Side-chain changes in a minibinder against a Roadblock/LAMTOR2 domain protein

The target was the Roadblock/LAMTOR2 domain-containing protein from a Candidatus Manganitrophaceae bacterium.

Target sequence: MTFQEHMDDVVKRVDGLAGAAIADSDGIIVEEYTNDTAVDLSMLVAEYGTLWSVAKQAGLACELGTASEFTIFTDKSILVLRMIKTGYFIVFVIHSEKSFGKARFYARIVAEDLVESLGL

Starting binder sequence: NNPTFDEMRDILAKNPDAIAELKKELKGYQAELRGLRKRLAAAKDAGDESEVTAASKELPEVHLKAIRAQRVYWHASRVALALQ

The two are predicted to dock like this:
């Protein structure tokens, strides 16, 4: 199942989904899905993708292991970032707090399925 | 080396479509990478080692172009935001 096929289903189930992307550690989009054109996924993955290295260093220093997920609540949106494998991550952007649980669940499901199908 | 803030400001002032053009270039490289990843996957499934080698050599070259395009797009976008 492709990223687009996953997202066609997810957008029906997650109210307020504005966009989603898969990117590498250099902030380059591999796959993207845009529902709200005001969301600039290219800028988003470049900016928020930098969090992985910071969290990795903090986890090493605190002996808490490797970060696998971020949830970021802003005054406009909720971001769910999830590691697919070393060097790749998925992000969901949602505008509704009520959808956070579903967004987090589907981000995990899509990420786990795509490890095999992307040949990553 | 990347343009300074002042250099980028001057570029944006002279070229009102510059950010849109930079995004289009970035999207072009992203599409090229998607195609290369599909080629590599298909070649691996077919056992075509010659094509695996060819696609594997092209990937880093196009990836570097995408990184450079992303950095310029990011920089231009941040300069434009700062000028609002």
């Amino acid at each position: 199942m492709t990223f687009q096929e996953h997202m066609d289903d997810v957008v029906k189930r997650v109210d307020g989904l504005a966009g989603a992307a898969i990117a590498d550690s250099d902030g380059i989009i591999v796959e993207e899905y845009t529902n709200d054109t005001a969301v600039d996924l290219s800028m988003l993955v470049a900016e928020y993708g930098t969090l992985w290295s910071v969290a990795k260093q903090a986890g090493l220093a605190c002996e808490l292991g490797t970060a696998s997920e971020f949830t970021i609540f802003t005054d406009k949106s909720i971001l769910v970032l999830r590691m697919i494998k070393t060097g790749y991550f998925i992000v969901f952007v949602i505008h509704s707090e009520k959808s956070f649980g579903k967004a987090r669940f589907y981000a995990r499901i899509v990420a786990e399925d795509l490890v095999e199908s992307l040949g990553l | 080396n990347n343009p300074t803030f002042d250099e980028m400001r001057d570029i944006l002032a002279k070229n009102p479509d510059a950010i849109a053009e930079l995004k289009k270039e970035l999207k072009g490289y992203q599409a090229e990478l998607r195609g290369l990843r599909k080629r590599l996957a298909a070649a691996k499934d077919a056992g075509d080692e010659s094509e695996v080698t060819a696609a594997s050599k092209e990937l880093p070259e196009v990836h570097l172009k995408a990184i450079r395009a992303q950095r310029v797009y990011w920089h231009a976008s941040r300069v434009a935001l700062a000028l609002q």

Every verdict on binding came from a predicted score for the interface, and the structures too were computed, not measured.

The first candidate was p.Gln30Arg, in the binder's second helix, where the glutamine only brushed target residues Ile28, Ile29, Glu32 and Ser42. It scored below the starting design, which remained the incumbent. The arginine packed against both isoleucines, formed a salt bridge with Glu32 and hydrogen-bonded to Ser42, while binder Arg37 gained a salt bridge to target Asp24. However, binder Lys27 lost its own bonds to Glu32 and Ser42, so the arginine seems largely to have taken over a neighbour's partners.

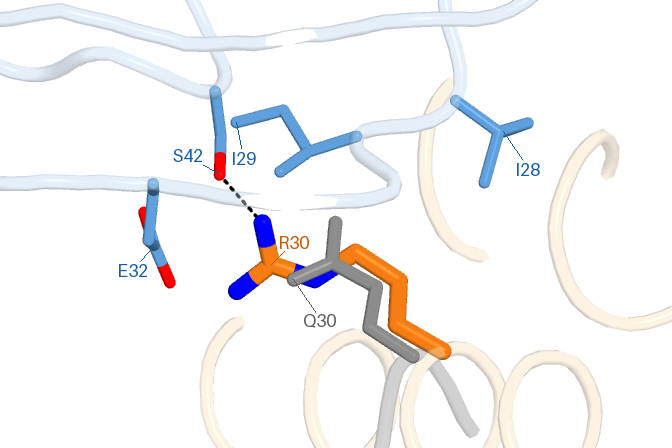
The p.Gln30Arg change, with the old side chain in gray, the new one in orange, and target Ile28, Ile29, Glu32 and Ser42 in blue. Here and below, any dashes link polar atoms that lie close in one sampled model; the text follows the consensus of the predictions, so the two can differ.

Earlier in the same helix, p.Lys23His replaced a lysine that formed a salt bridge with target Asp40. This candidate scored above the incumbent and took its place. The histidine gave up the bridge, instead resting against target Ser42 and hydrogen-bonding to it. An exposed salt bridge on a flexible side chain is often worth little, and a compact polar ring may have fitted this spot better.

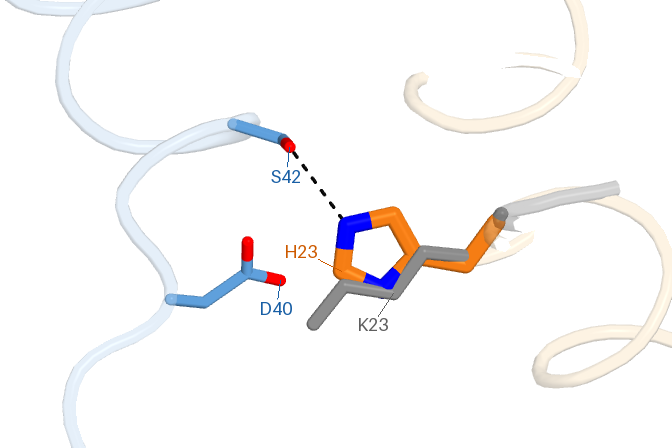
Binder p.Lys23His beside target Asp40 and Ser42.

With His23 carried forward, p.Arg37Lys altered a second-helix arginine that lay against target Val30. The result scored below the incumbent. Lysine kept the charge but only grazed target Val30 and Tyr88, which suggests that arginine's reach and broad guanidinium group supplied something that charge alone could not.

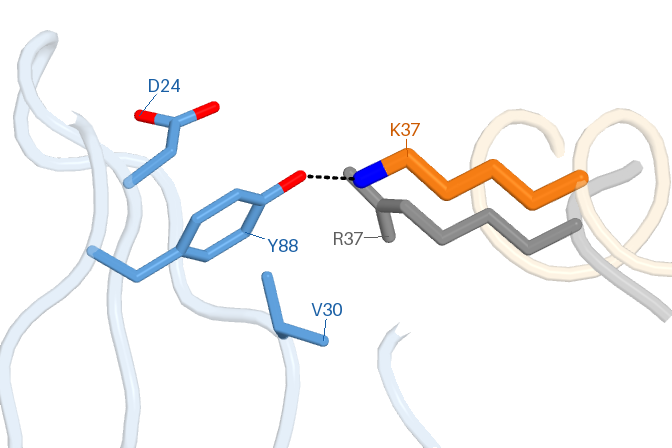
Binder p.Arg37Lys with target Asp24, Val30 and Tyr88.

In the binder's third helix, p.Tyr73His exchanged a tyrosine that hydrogen-bonded to target Asp40 and leaned on Ser42 and Met43. It scored about level with the incumbent, and the tyrosine stayed. Histidine held on to Met43 alone, and binder Gln70 lost its hydrogen bonds to the target backbone at Asp26 and Gly27, along with its packing on Ala46. The contacts do not explain why these losses cost so little, though a ring against Met43 may have been the main requirement.

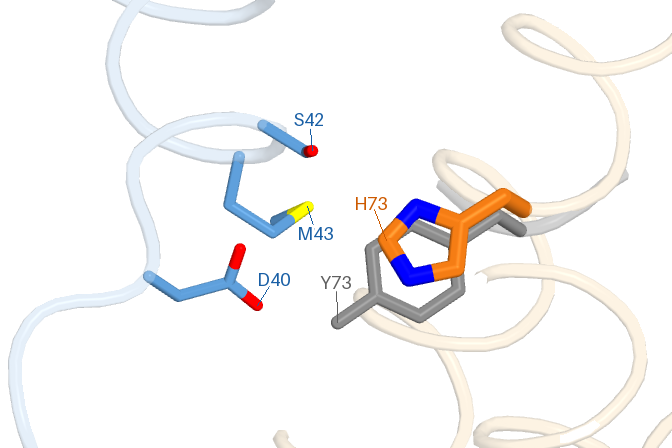
Target Asp40, Ser42 and Met43 around binder p.Tyr73His.

The change p.Ala66Leu enlarged a third-helix alanine that sat against target Ile28. This one scored far below the incumbent. Leucine still touched Ile28, but hydrogen bonds disappeared between binder His23 and target Ser42 and between binder Gln70 and the backbone of target Asp26. Probably the methyl group already filled the available space, and extra bulk shifted the binder on the target.

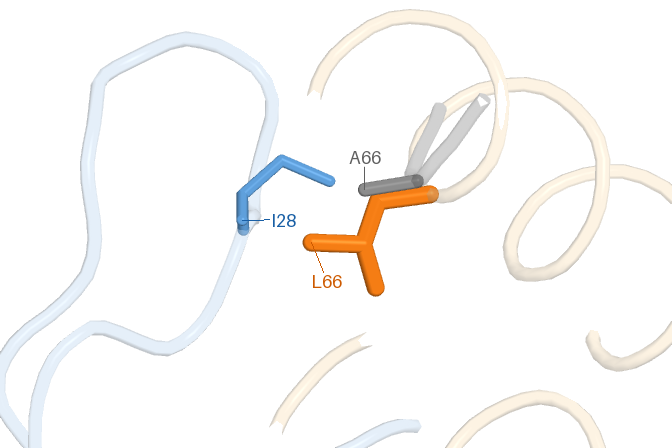
Binder p.Ala66Leu next to target Ile28.

Back in the second helix, p.Leu26Ile swapped a leucine in glancing contact with target Ser42 for its isomer. The candidate scored below the incumbent. Isoleucine made no lasting contact with the target. Binder Gln70 traded its bonds to the target backbone at Asp26 and Gly27 for one at Ser42, and binder Tyr73 came off that serine. Branching close to the backbone may have altered how the binder's helices sat together.

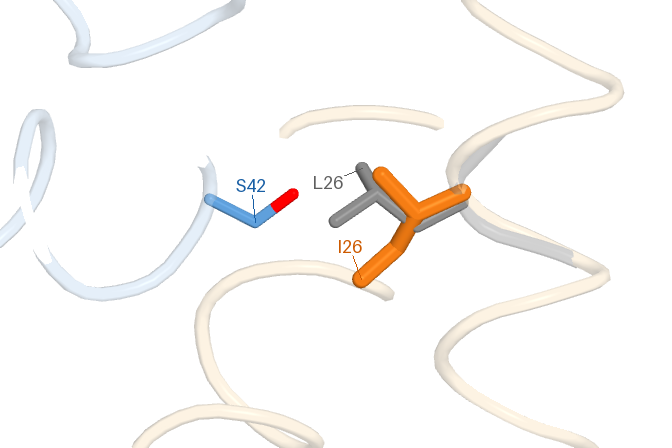
Binder p.Leu26Ile near target Ser42.

Next came p.Lys27Arg, at the second-helix lysine that paired with target Glu32 and hydrogen-bonded to Ser42. Its score fell below the incumbent's. Arginine preserved the salt bridge but not the hydrogen bond, so lysine's small ammonium group was apparently better placed to serve both partners.

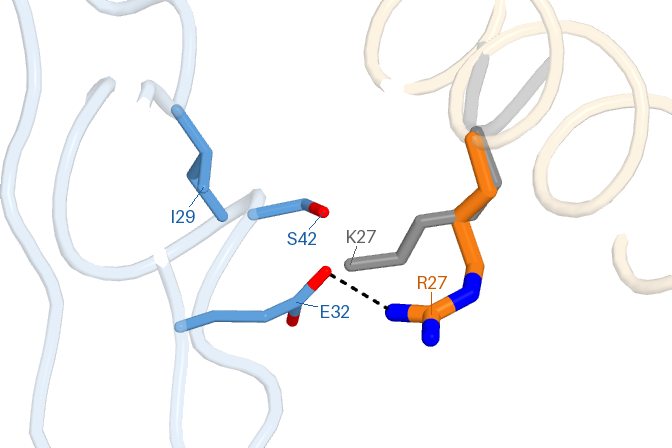
Binder p.Lys27Arg with target Ile29, Glu32 and Ser42.

The change p.Leu26Phe put an aromatic ring in place of the second-helix leucine that skimmed target Ser42. It scored far below the incumbent. The binder could not be placed on the target with confidence, leaving no contacts to interpret. Taken with the isoleucine result, this hints that leucine's shape mattered for the packing behind the binding face.

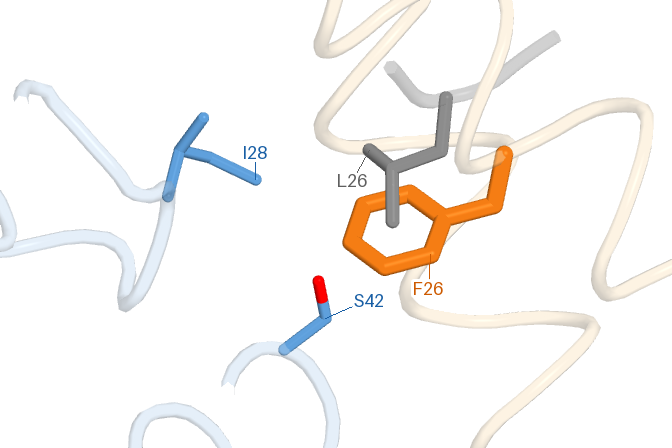
Binder p.Leu26Phe shown with target Ile28 and Ser42.

A turn along that helix, p.Gln30Trp replaced the glutamine, which in this comparison rested on target Ile29. The score dropped far below that of the incumbent. Again the prediction gave no reliable arrangement of the complex. Since arginine had also done poorly here, limited room is a plausible explanation.

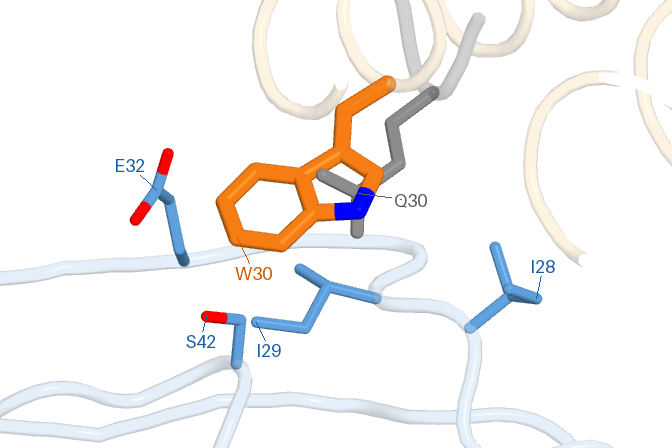
Binder p.Gln30Trp shown with target Ile28, Ile29, Glu32 and Ser42.

Late in the third helix, p.Arg78Gln neutralised an arginine that formed a salt bridge with target Glu47. This candidate scored far below the incumbent. Glutamine scarcely reached target Met43 and Glu47, and packing was lost between binder Tyr73 and target Ser42 and between binder Ser77 and Met43. A new salt bridge from binder Arg34 to target Glu31 did not compensate. The pairing with Glu47 likely held this end of the helix against the target.

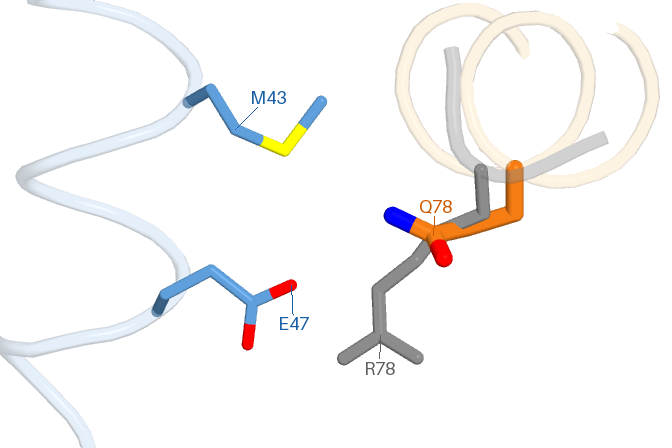
Target Met43 and Glu47 beside binder p.Arg78Gln.

With p.Ala31Ser, a hydroxyl was added to a second-helix residue that had no consistent contact with the target. The score was essentially unchanged, and the incumbent kept its alanine. Serine found no partner either, and although binder Tyr73 slipped off target Ser42, the position seemed to lie too far from the interface for so small a change to matter.

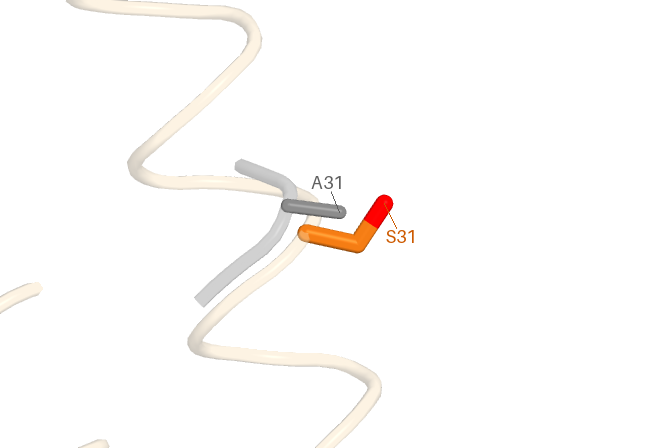
Binder p.Ala31Ser, with no target residue near enough to draw.

The change p.Trp74Gln removed a third-helix tryptophan that lay against target Met43 and Glu47 and hydrogen-bonded to the glutamate. It scored above the incumbent, so Gln74 joined His23 in all later candidates. Glutamine made the same packing contacts and also bonded to Glu47. The contacts therefore do not account for the gain, although a slimmer, more polar donor may have been easier to accommodate beside a charged residue.

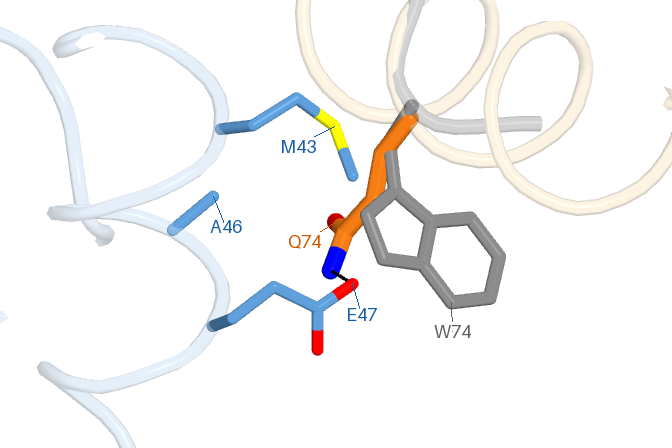
Binder p.Trp74Gln with target Met43, Ala46 and Glu47.

Next door, p.Tyr73Arg replaced the tyrosine that bonded to target Asp40 and covered Ser42 and Met43. The result scored below the new incumbent. Arginine formed a salt bridge with Asp40 but abandoned the packing. Binder His23 also lost its hold on Ser42, and binder Arg34 its hydrogen bond to the backbone of target Val30. Given that histidine had been tolerated, a ring on Met43 appeared more valuable than a charge pair with Asp40.

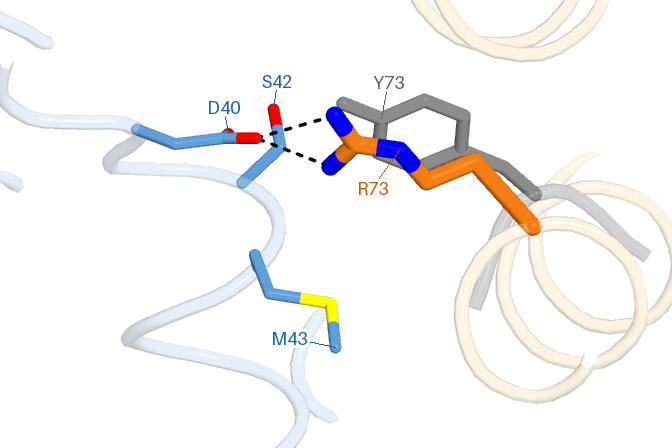
Binder p.Tyr73Arg beside target Asp40, Ser42 and Met43.

In p.Arg78Val, a short hydrophobic side chain stood in for the third-helix arginine paired with target Glu47. It scored below the incumbent. Valine made only marginal contact with target Met43 and Glu47. As with glutamine, loss of the salt bridge was the likely cost, and valine seemed too short to make up for it by packing on the methionine.

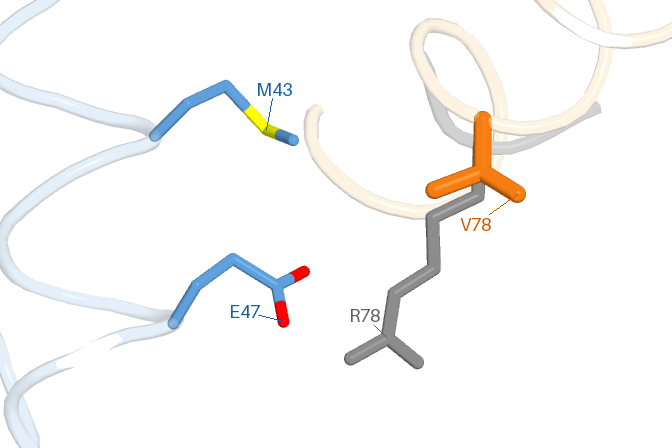
Binder p.Arg78Val with target Met43 and Glu47.

The change p.Ala66Val returned to the third-helix alanine that abutted target Ile28. This candidate scored far below the incumbent. Valine retained that contact, and binder Gln30 gained a hydrogen bond to target Ser42, but binder His23 came away from Ser42 and binder Arg34 released the backbone of target Val30. Both larger residues had thus disturbed distant contacts, as expected if this is a point of close approach between the two proteins.

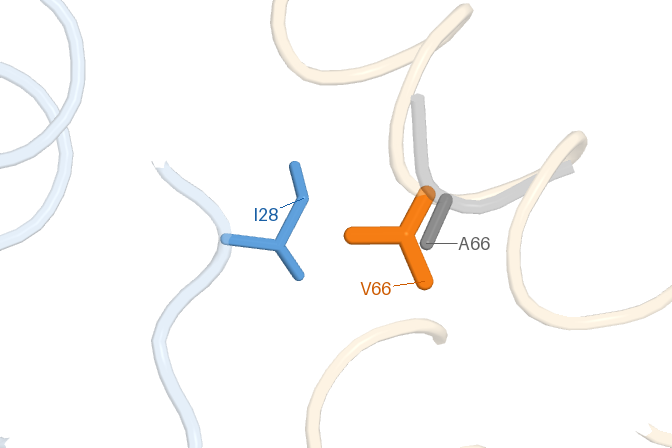
Target Ile28 beside binder p.Ala66Val.

In the second helix, p.Arg37Ile offered target Val30 a purely hydrophobic neighbour in place of the arginine lying on it. The score came in below the incumbent's. Isoleucine did pack against Val30, while binder His23 lost its packing on target Ser42. Covering the valine was evidently only part of what arginine did, and its length or charge may also have counted.

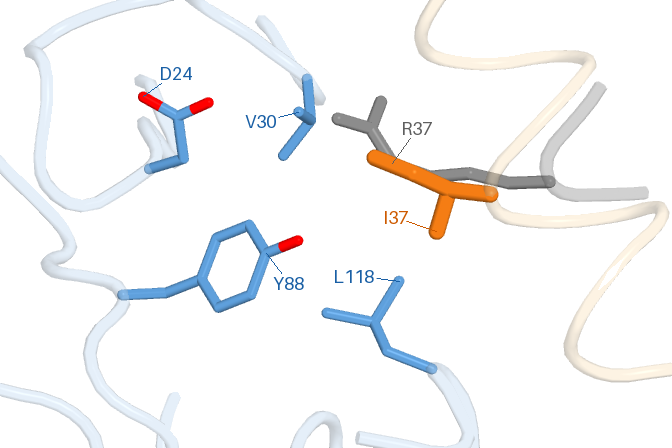
Binder p.Arg37Ile among target Asp24, Val30, Tyr88 and Leu118.

At the same position, p.Arg37Tyr substituted an aromatic ring for the arginine resting on target Val30. It scored far below the incumbent. Yet the tyrosine packed against target Phe3 and Val30 and hydrogen-bonded to Tyr88, so the contacts alone do not explain the result. One reading that fits lysine, isoleucine and tyrosine is that this site, near target Asp24, favored positive charge and packing on Val30 together.

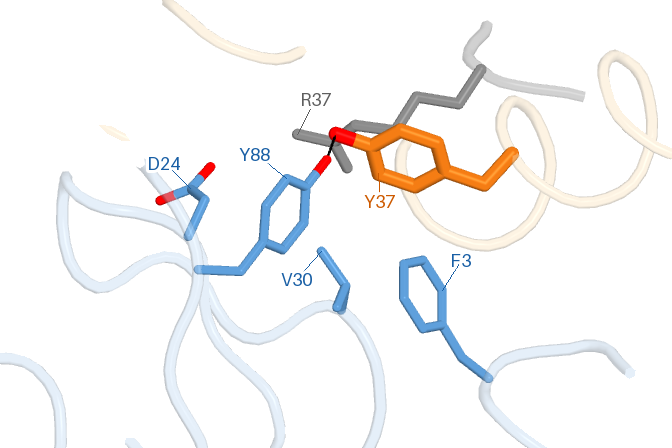
Binder p.Arg37Tyr among target Phe3, Asp24, Val30 and Tyr88.

The change p.Gln30Glu put a negative charge on the second-helix residue that lightly touched target Ile28, Ile29, Glu32 and Ser42. This candidate scored above the incumbent and replaced it. Glutamate packed on Ile29, though it sat close to the like charge of Glu32. Binder Gln70 gained a bond to the target backbone at Ser42 and lost the one at Asp26, and binder His23 lost its packing on Ser42 while keeping the hydrogen bond. These contacts offer no clear reason for the gain. Unlike arginine and tryptophan, glutamate preserved the original size, and it may have steadied binder Lys27 one turn away.

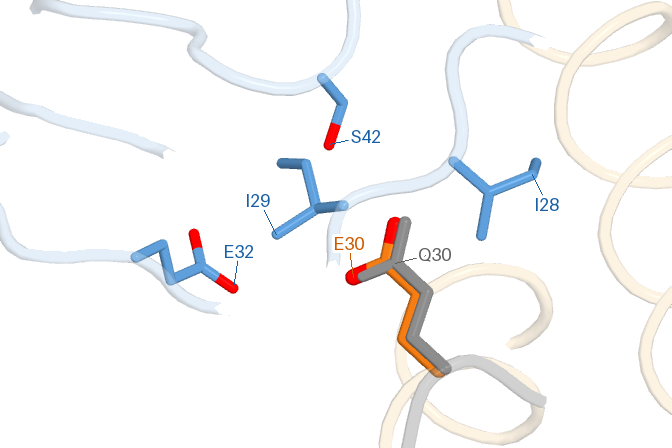
Binder p.Gln30Glu with target Ile28, Ile29, Glu32 and Ser42.

The best design overall combined p.Lys23His, p.Gln30Glu and p.Trp74Gln. It scored far above the starting design, and its interface was predicted with confidence.

Final binder sequence: NNPTFDEMRDILAKNPDAIAELHKELKGYEAELRGLRKRLAAAKDAGDESEVTAASKELPEVHLKAIRAQRVYQHASRVALALQ

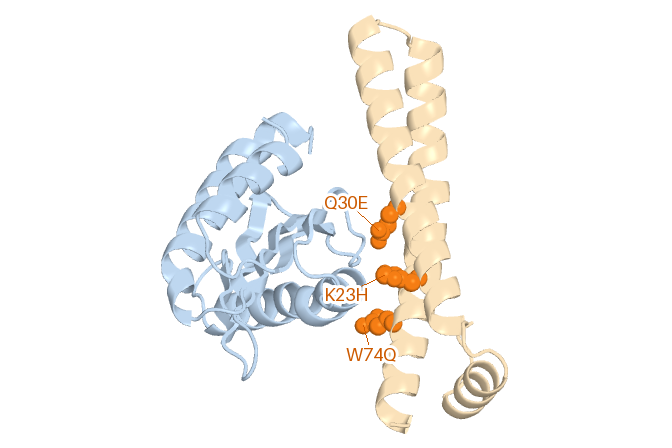
The whole final complex, with the target in pale blue, the binder in pale orange, and the side chains that differ from the start as orange spheres.

Against this target, the predictions favored two helices laid across the stretches from Asp24 to Glu32 and from Asp40 to Glu47. On the binder's third helix, Ala66, Ile67 and Gln70 gathered around target Ile28, and position 66 needed to stay small. Binder His63 bonded to target Asp24, binder Ser77 touched target Met43, and binder Arg34, Gln70 and Arg71 bonded to the target backbone, though none of these was varied. Around target Met43 and Glu47, the preference was for a ring at binder position 73, glutamine over tryptophan at 74, and a salt-bridging arginine at 78.

On the binder's second helix, the predictions favored histidine at 23 for target Ser42, leucine at 26, lysine at 27 for target Glu32 and Ser42, glutamate at 30 against target Ile29, and arginine at 37 over target Val30. They disfavored added bulk at 26, 30 and 66, loss of the charge at 78, and even conservative swaps at 26, 27 and 37. New contacts were a poor guide by themselves: arginines at 30 and 73 each made a salt bridge, but existing interactions gave way and predicted binding fell.